User: An arginine on a helix of the bacterial ribosomal RNA large subunit methyltransferase H faces an antibody Fv, with aromatic side chains nearby. How does the antibody meet this site?

Target sequence: MKIHIVVVGKPKLAYAKQGFAEYLSRLQRLHTVRVTHIADKHAYNSGEILAVTHGSVRIVLEIEGKQYDSEALAKFLKHREIDSKEISILIGGPEGLPADVRNQANYLWSLGKHTLPHDLAMVVTLEALYRTSTINAGLPYHK

Starting design: VH: QITLKESGPTLVKPTQTLTLTCTFSGFSESADDIEISWIRQPPGKALEWLASILDEEFKSYNPSLKSRLTVTKDTSKNQVVLTMTNMDPVDTATYYCARMIKMLFVYWGQGTLVTVSS VL: DIQMTQSPSSLSTSVGDRVTITCRASQDIEKKLAWYQQKPGKAPKLLIYDASNLQSGVASRFSGSGSGTDFTFTISSLQPEDVATYFCQQYTDYPFTFGQGTKLEIK

A model of the two together, with the target as the first chain:
Amino acid sequence: MKIHIVVVGKPKLAYAKQGFAEYLSRLQRLHTVRVTHIADKHAYNSGEILAVTHGSVRIVLEIEGKQYDSEALAKFLKHREIDSKEISILIGGPEGLPADVRNQANYLWSLGKHTLPHDLAMVVTLEALYRTSTINAGLPYHK
Amino acid sequence: QITLKESGPTLVKPTQTLTLTCTFSGFSESADDIEISWIRQPPGKALEWLASILDEEFKSYNPSLKSRLTVTKDTSKNQVVLTMTNMDPVDTATYYCARMIKMLFVYWGQGTLVTVSS
Amino acid sequence: DIQMTQSPSSLSTSVGDRVTITCRASQDIEKKLAWYQQKPGKAPKLLIYDASNLQSGVASRFSGSGSGTDFTFTISSLQPEDVATYFCQQYTDYPFTFGQGTKLEIK
């Protein structure tokens, strides 16, 4: 399927650079995955964020969103693959994403109730997507 | 044979909460895989998408109405329930449930007219 | 929201005539456009998806074309049973939005 990772900023810490690259590589073996980094100065430019995700199903990372389990997310992604739709995963900066972007989100996804550093949130998001993808592919990763 | 049927009140008063039930049947797929949408049509006006539900984890709402809408699904009963709060006369419409496939509304219920009046 | 504008709002023509209805999107929707038929007192029926593909069981006199922002729906030879209101729908972005409809009547 087609996955678009849209993230404000880039991983800065060494562990996050490595983790992001690792899980991105794993995802790219299973899907057509592209990454767009939004510059921090454009983090509140809802027009730019909506333009780069136009025509996709938008899943916005938000602490107040739904905490999806891996099986539920796997079922959802399988349905979207049938639709031939690109899935955009949007990861905001420290202040989150603009209200206009959140209002246009098809789904709000929470990684948990506790706050994660931005670098770690990027890695966790990609790992969660990979774990979900292994369920649909029948690969021995999710237990 | 796939069928969908809307049920609920046909008359509600302003400020009241509307609750509508969609009962679906005839699917070859599991009820867990049946994505249902609610769409309404005011008399003589365009259709308006309200909400969609795949399961309790994956629901979506029209942003303009999101604060007033709740959608739930009971797969054991093959039912989807729409709740809309604080009804107003402008909410008078025929309410449809439809099965959504590939973002298209392929199978429709016959609809139920809901009138909001004092 | 992506606004869908149909033209004309109503149309009266004769059996056997070619009917053309247009739909314009306020933003590029690629080919993610559907056409529905709604007869009086009935639910809509999907006719065309992805701008030009006929839904299963739909008569071949119905066709669609277009991409981007400008779309056309055509009935090659109008039949009496085609009296209805026709709507376009975009499914590129949320919320899904519909045209206001074109009411088709026979003279």

Model: The structures and binding outcomes here come from a structure prediction model, not from measurement. Numbering runs sequentially along each chain, without an antibody scheme.

That arginine, target Arg80, forms a salt bridge with heavy-chain Glu35 and touches heavy-chain Met103. Heavy-chain Phe58 nestles among target Tyr68, Ala72, Leu73, Phe76 and Tyr107, while light-chain CDR3 meets the target loops carrying His54, Lys85 and Asn106.

User: What happens with glycine in place of heavy-chain Ser60?

Model: It ranks far lower than the start, which remains the working design. This CDR2 serine rests against target Tyr107. Glycine may remove that support and loosen the loop, but the variant has no reliable modelled pose to check.

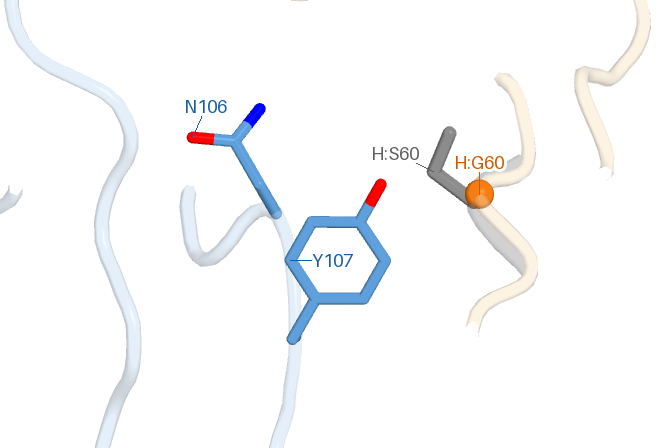
Glycine in place of heavy-chain Ser60 near target Asn106 and Tyr107, with the old side chain gray, the new residue orange and target residues blue. In every panel, a dashed line is a polar contact in that particular model; the text follows the consensus of the predictions, so the two can differ.

User: And valine in place of light-chain Thr92, with glutamate in place of light-chain Asp93?

Model: The pair is predicted to diminish binding and is dropped. In CDR3, Thr92 touches target Gly55 and hydrogen-bonds through its backbone to target Lys85. Asp93 hydrogen-bonds to target His54 and the Gly55 backbone, and pairs with target Arg58. The variant cannot be placed with confidence, so its contacts are unknown, and neither substitution can be blamed alone.

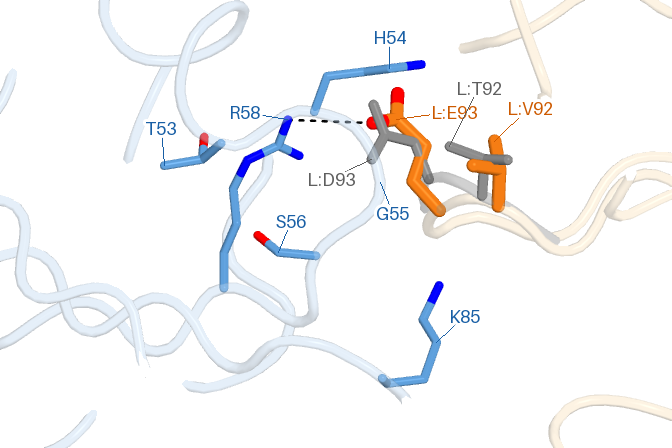
Valine and glutamate in place of light-chain Thr92 and Asp93, near target His54, Gly55, Arg58 and Lys85.

User: What about tyrosine in place of light-chain Thr92?

Model: This is predicted to boost binding and enters the working design. Tyrosine keeps threonine's contacts and also lies against target His54, suggesting that a broad ring covers this loop better. Light-chain Gln27 replaces light-chain Asp28 as a hydrogen-bond partner of that histidine, while some heavy-chain packing against target Lys75 and Asp83 is lost.

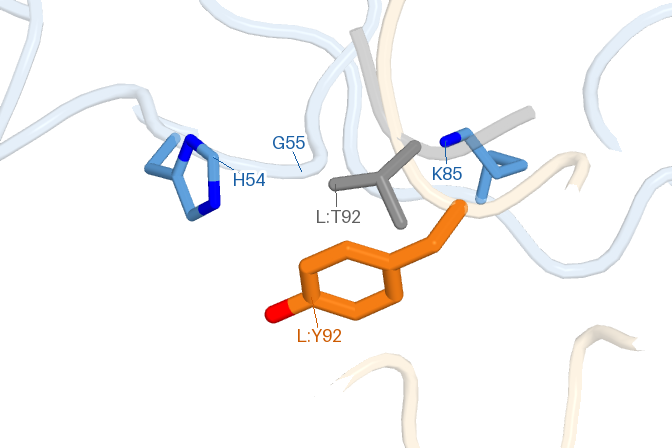
Tyrosine in place of light-chain Thr92, beside target His54, Gly55 and Lys85.

User: How does tyrosine in place of heavy-chain Glu56 fare?

Model: It ranks lower, so glutamate stays. This CDR2 residue only grazes target Lys66, and tyrosine finds no lasting partner. The cost may be indirect: heavy-chain Leu54 and Asp55 lose contact with target Lys75, although heavy-chain Asp32 trades a backbone hydrogen bond to that lysine for a salt bridge.

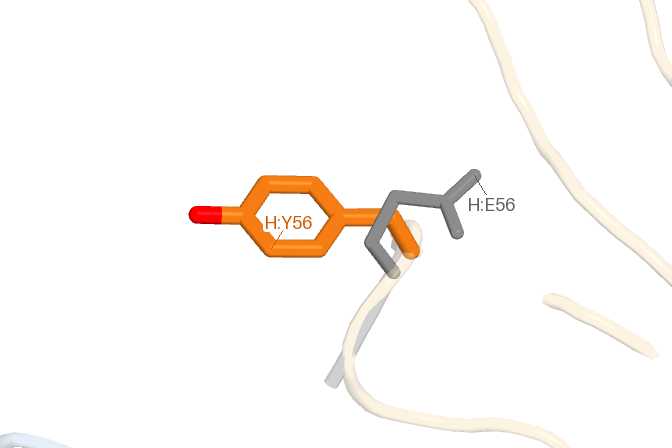
Tyrosine in place of heavy-chain Glu56, with no target residue close enough to draw.

User: What of threonine in place of heavy-chain Ser60, plus valine in place of light-chain Ile29?

Model: Together they are computed to be favorable, and both carry forward. Threonine still touches target Tyr107, and now also rests against target Asn106 and hydrogen-bonds to its backbone. Light-chain position 29, in CDR1, has no persistent target contact either way. Threonine's extra methyl group may improve the fit, but its contribution is not isolated.

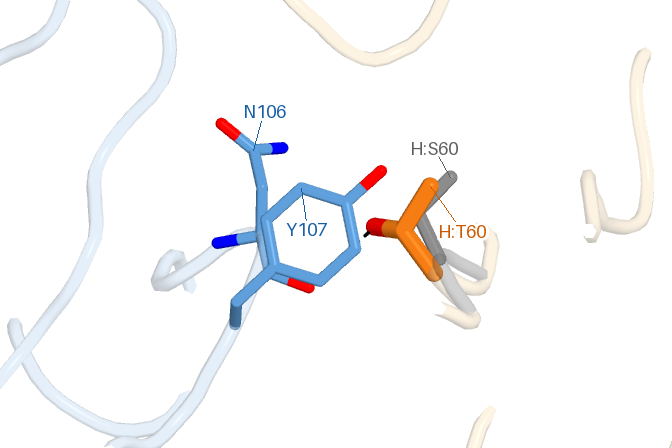
Threonine in place of heavy-chain Ser60, beside target Asn106 and Tyr107.

User: And aspartate in place of heavy-chain Lys59?

Model: It ranks far higher and becomes the working design. The CDR2 lysine merely brushes target Asn106 and Tyr107, whereas aspartate forms a salt bridge with target Lys66. Reversing the charge plausibly suits this positive spot. Elsewhere, heavy-chain Asp32 gains a salt bridge to target Lys75, and the heavy-chain framework's own Lys66 hydrogen-bonds to the backbone of target Asn103. Light-chain Tyr91 loses its backbone hydrogen bond to target Lys85.

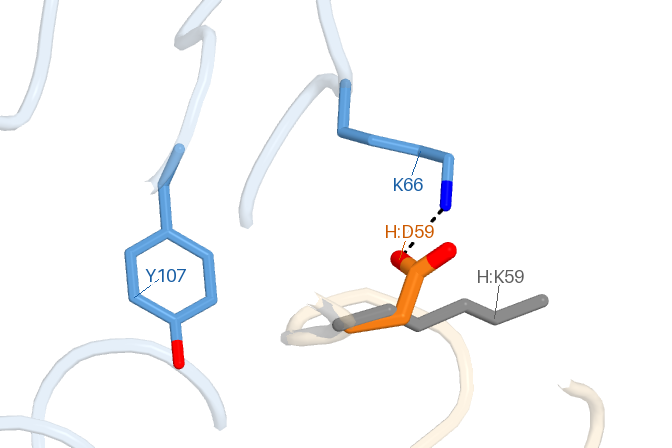
Aspartate in place of heavy-chain Lys59, with target Lys66 and Tyr107.

User: What does threonine in place of heavy-chain Asp33 do?

Model: The ranking is essentially unchanged, and aspartate is retained. Its hydrogen bond from CDR1 to target His79 dwindles to a glancing touch with threonine, and some packing against target Lys75 and Ile82 disappears. That bond therefore seems dispensable.

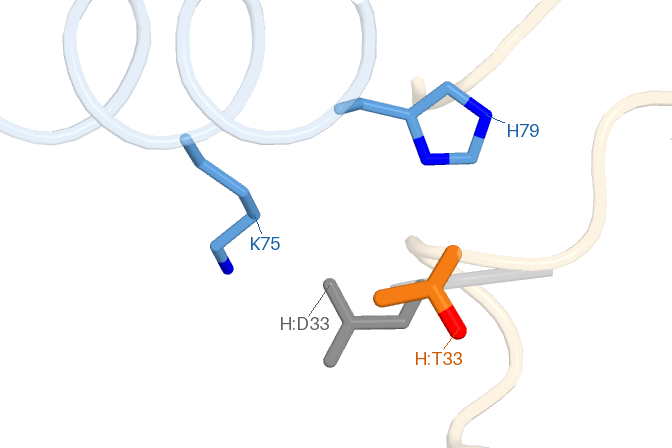
Threonine in place of heavy-chain Asp33, near target Lys75 and His79.

User: How about glycine in place of heavy-chain Asp55?

Model: Glycine is predicted to boost binding and is kept. It gives up aspartate's salt bridge to target Lys75 and makes no stable contact itself, and heavy-chain Leu54 also leaves that lysine. However, heavy-chain Glu57 no longer sits near the like charge of target Asp69, and heavy-chain Lys66 gains a hydrogen bond to the backbone of target Ala105. A more flexible, less acidic CDR2 may settle better, even though heavy-chain Glu35 now lies near the negative target Asp83.

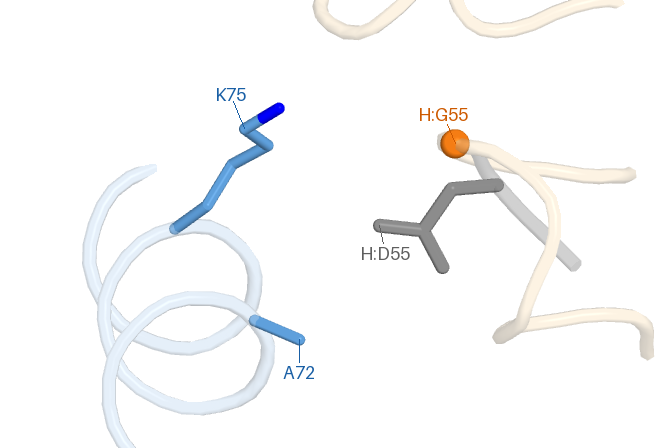
Glycine in place of heavy-chain Asp55, near target Ala72 and Lys75.

User: And lysine in place of heavy-chain Glu35?

Model: That is computed to be strongly unfavorable, so the working design stands. The CDR1 glutamate pairs with target Arg80, while lysine puts a positive charge beside it, probably turning attraction into repulsion. Heavy-chain Met103 also loses contact with that arginine, and heavy-chain Leu54 with target Phe76.

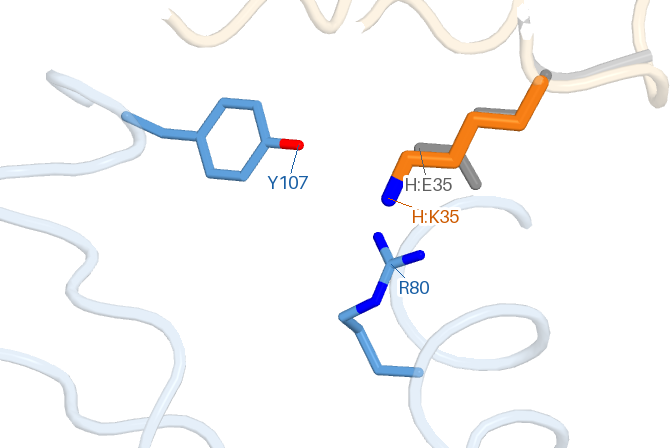
Lysine in place of heavy-chain Glu35, with target Arg80 and Tyr107.

User: What about glycine in place of heavy-chain Asp33, with arginine in place of light-chain Tyr94?

Model: This variant ranks lower and is set aside. Glycine still hydrogen-bonds to target His79, using its backbone. Arginine keeps tyrosine's contact with target Asn106 but brings positive charge near target Arg80. Heavy-chain Glu57 loses its backbone hydrogen bond to target Lys66, and heavy-chain Thr60 its packing against target Asn106. Repulsion is a plausible cause, though the substitutions' effects cannot be separated.

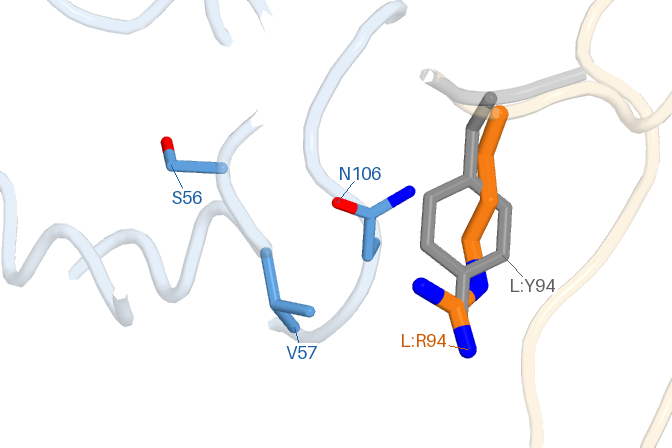
Arginine in place of light-chain Tyr94, near target Ser56, Val57 and Asn106.

User: How does valine in place of heavy-chain Glu57 compare?

Model: It ranks about level and is not adopted. Both residues lean on target Tyr68, though valine lacks the backbone hydrogen bond to target Lys66. At target Lys75, heavy-chain Asp33 gains a salt bridge as heavy-chain Asp32 loses packing. This CDR2 position does not appear to need a charge.

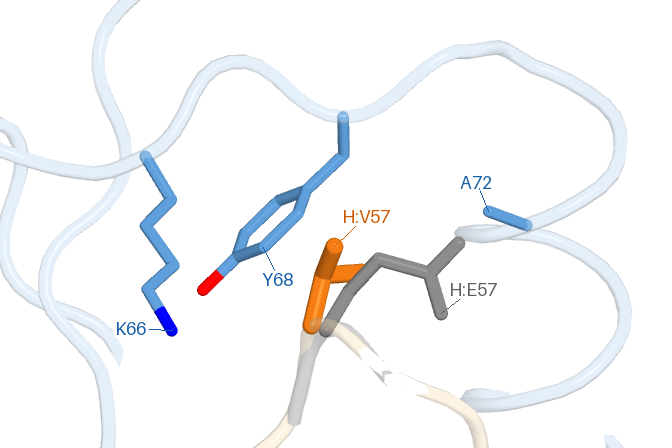
Valine in place of heavy-chain Glu57, beside target Lys66, Tyr68 and Ala72.

User: And lysine in place of heavy-chain Met103?

Model: It is predicted to diminish binding sharply, so methionine stays. From CDR3, methionine lies against target Arg80, Asp83 and Lys85, while lysine keeps only Asp83. A neutral chain probably fits between these basic residues where another positive charge cannot. Hydrogen bonds to target Lys66 and His54 are lost as well.

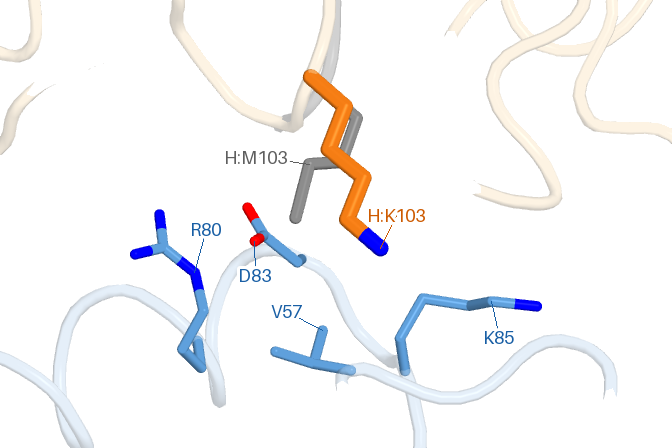
Lysine in place of heavy-chain Met103, among target Val57, Arg80, Asp83 and Lys85.

User: What of asparagine in place of light-chain Asp93, with glutamine in place of light-chain Tyr94?

Model: The combination is computed to be unfavorable and is not kept. Asparagine preserves the hydrogen bonds to target His54 and Gly55 but not the close packing. Glutamine hydrogen-bonds to target Asn106 where tyrosine lies against it, and heavy-chain Thr60 loses its packing there too. Looser contact or the missing negative charge could be responsible.

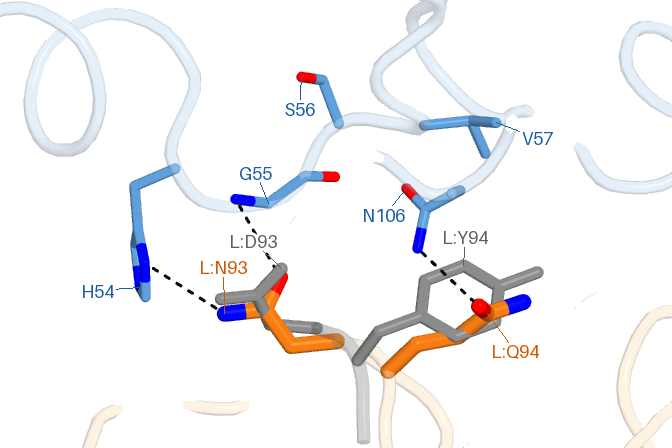
Asparagine and glutamine in place of light-chain Asp93 and Tyr94, near target His54, Gly55 and Asn106.

User: And phenylalanine in place of light-chain Tyr91?

Model: The substitution is computed to be neutral, and tyrosine remains. It only skims target Lys85, and phenylalanine has no regular partner, so the hydroxyl seems to matter little. Heavy-chain Asp33 gains a salt bridge to target Lys75 without evident benefit.

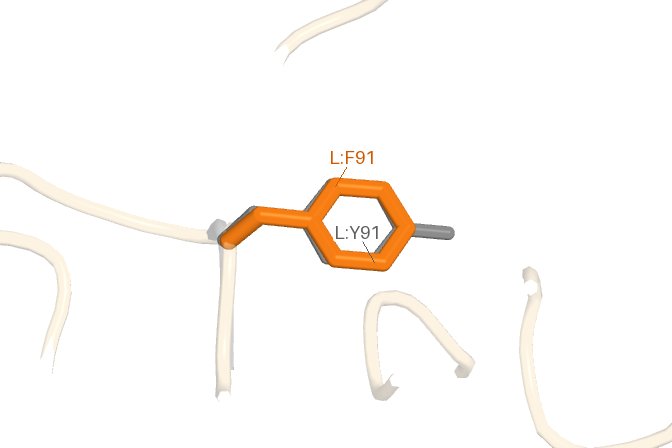
Phenylalanine in place of light-chain Tyr91, with no target residue close enough to draw.

User: Which design ranks highest overall?

Model: It combines heavy-chain Gly55, Asp59 and Thr60 with light-chain Val29 and Tyr92. It ranks far higher than the start, and its interface is predicted with confidence.

Final design: VH: QITLKESGPTLVKPTQTLTLTCTFSGFSESADDIEISWIRQPPGKALEWLASILGEEFDTYNPSLKSRLTVTKDTSKNQVVLTMTNMDPVDTATYYCARMIKMLFVYWGQGTLVTVSS VL: DIQMTQSPSSLSTSVGDRVTITCRASQDVEKKLAWYQQKPGKAPKLLIYDASNLQSGVASRFSGSGSGTDFTFTISSLQPEDVATYFCQQYYDYPFTFGQGTKLEIK

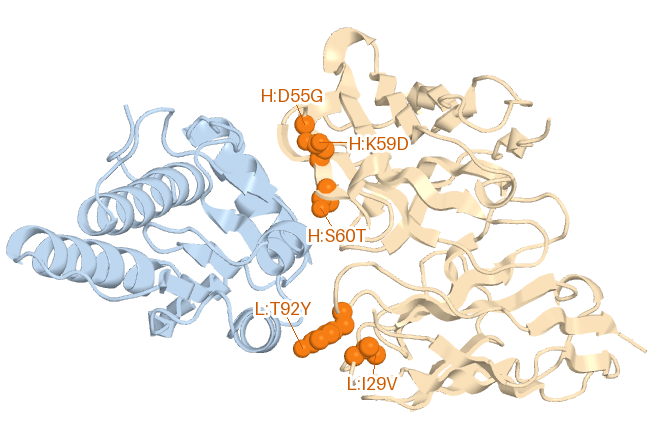
The whole final complex, with the target pale blue, the binder pale orange and side chains that differ from the start as orange spheres.

User: What does this target want from a binder?

Model: The predictions favor acidic side chains at heavy-chain positions 35 and 59, facing target Arg80 and Lys66, and uncharged methionine at heavy-chain 103. Heavy-chain Phe58 occupies the aromatic patch, though no variant tests it. Nearby, they favor glycine at heavy-chain 55 and, less certainly, threonine at 60. On the light chain, they favor tyrosine at 92 against target His54, with Asp93 and Tyr94 retained, although those are changed only in paired substitutions.

Heavy-chain positions 33 and 57 and light-chain 91 appear more tolerant. The predictions argue against positive charge near target Arg80, glycine at heavy-chain 60 and tyrosine at heavy-chain 56.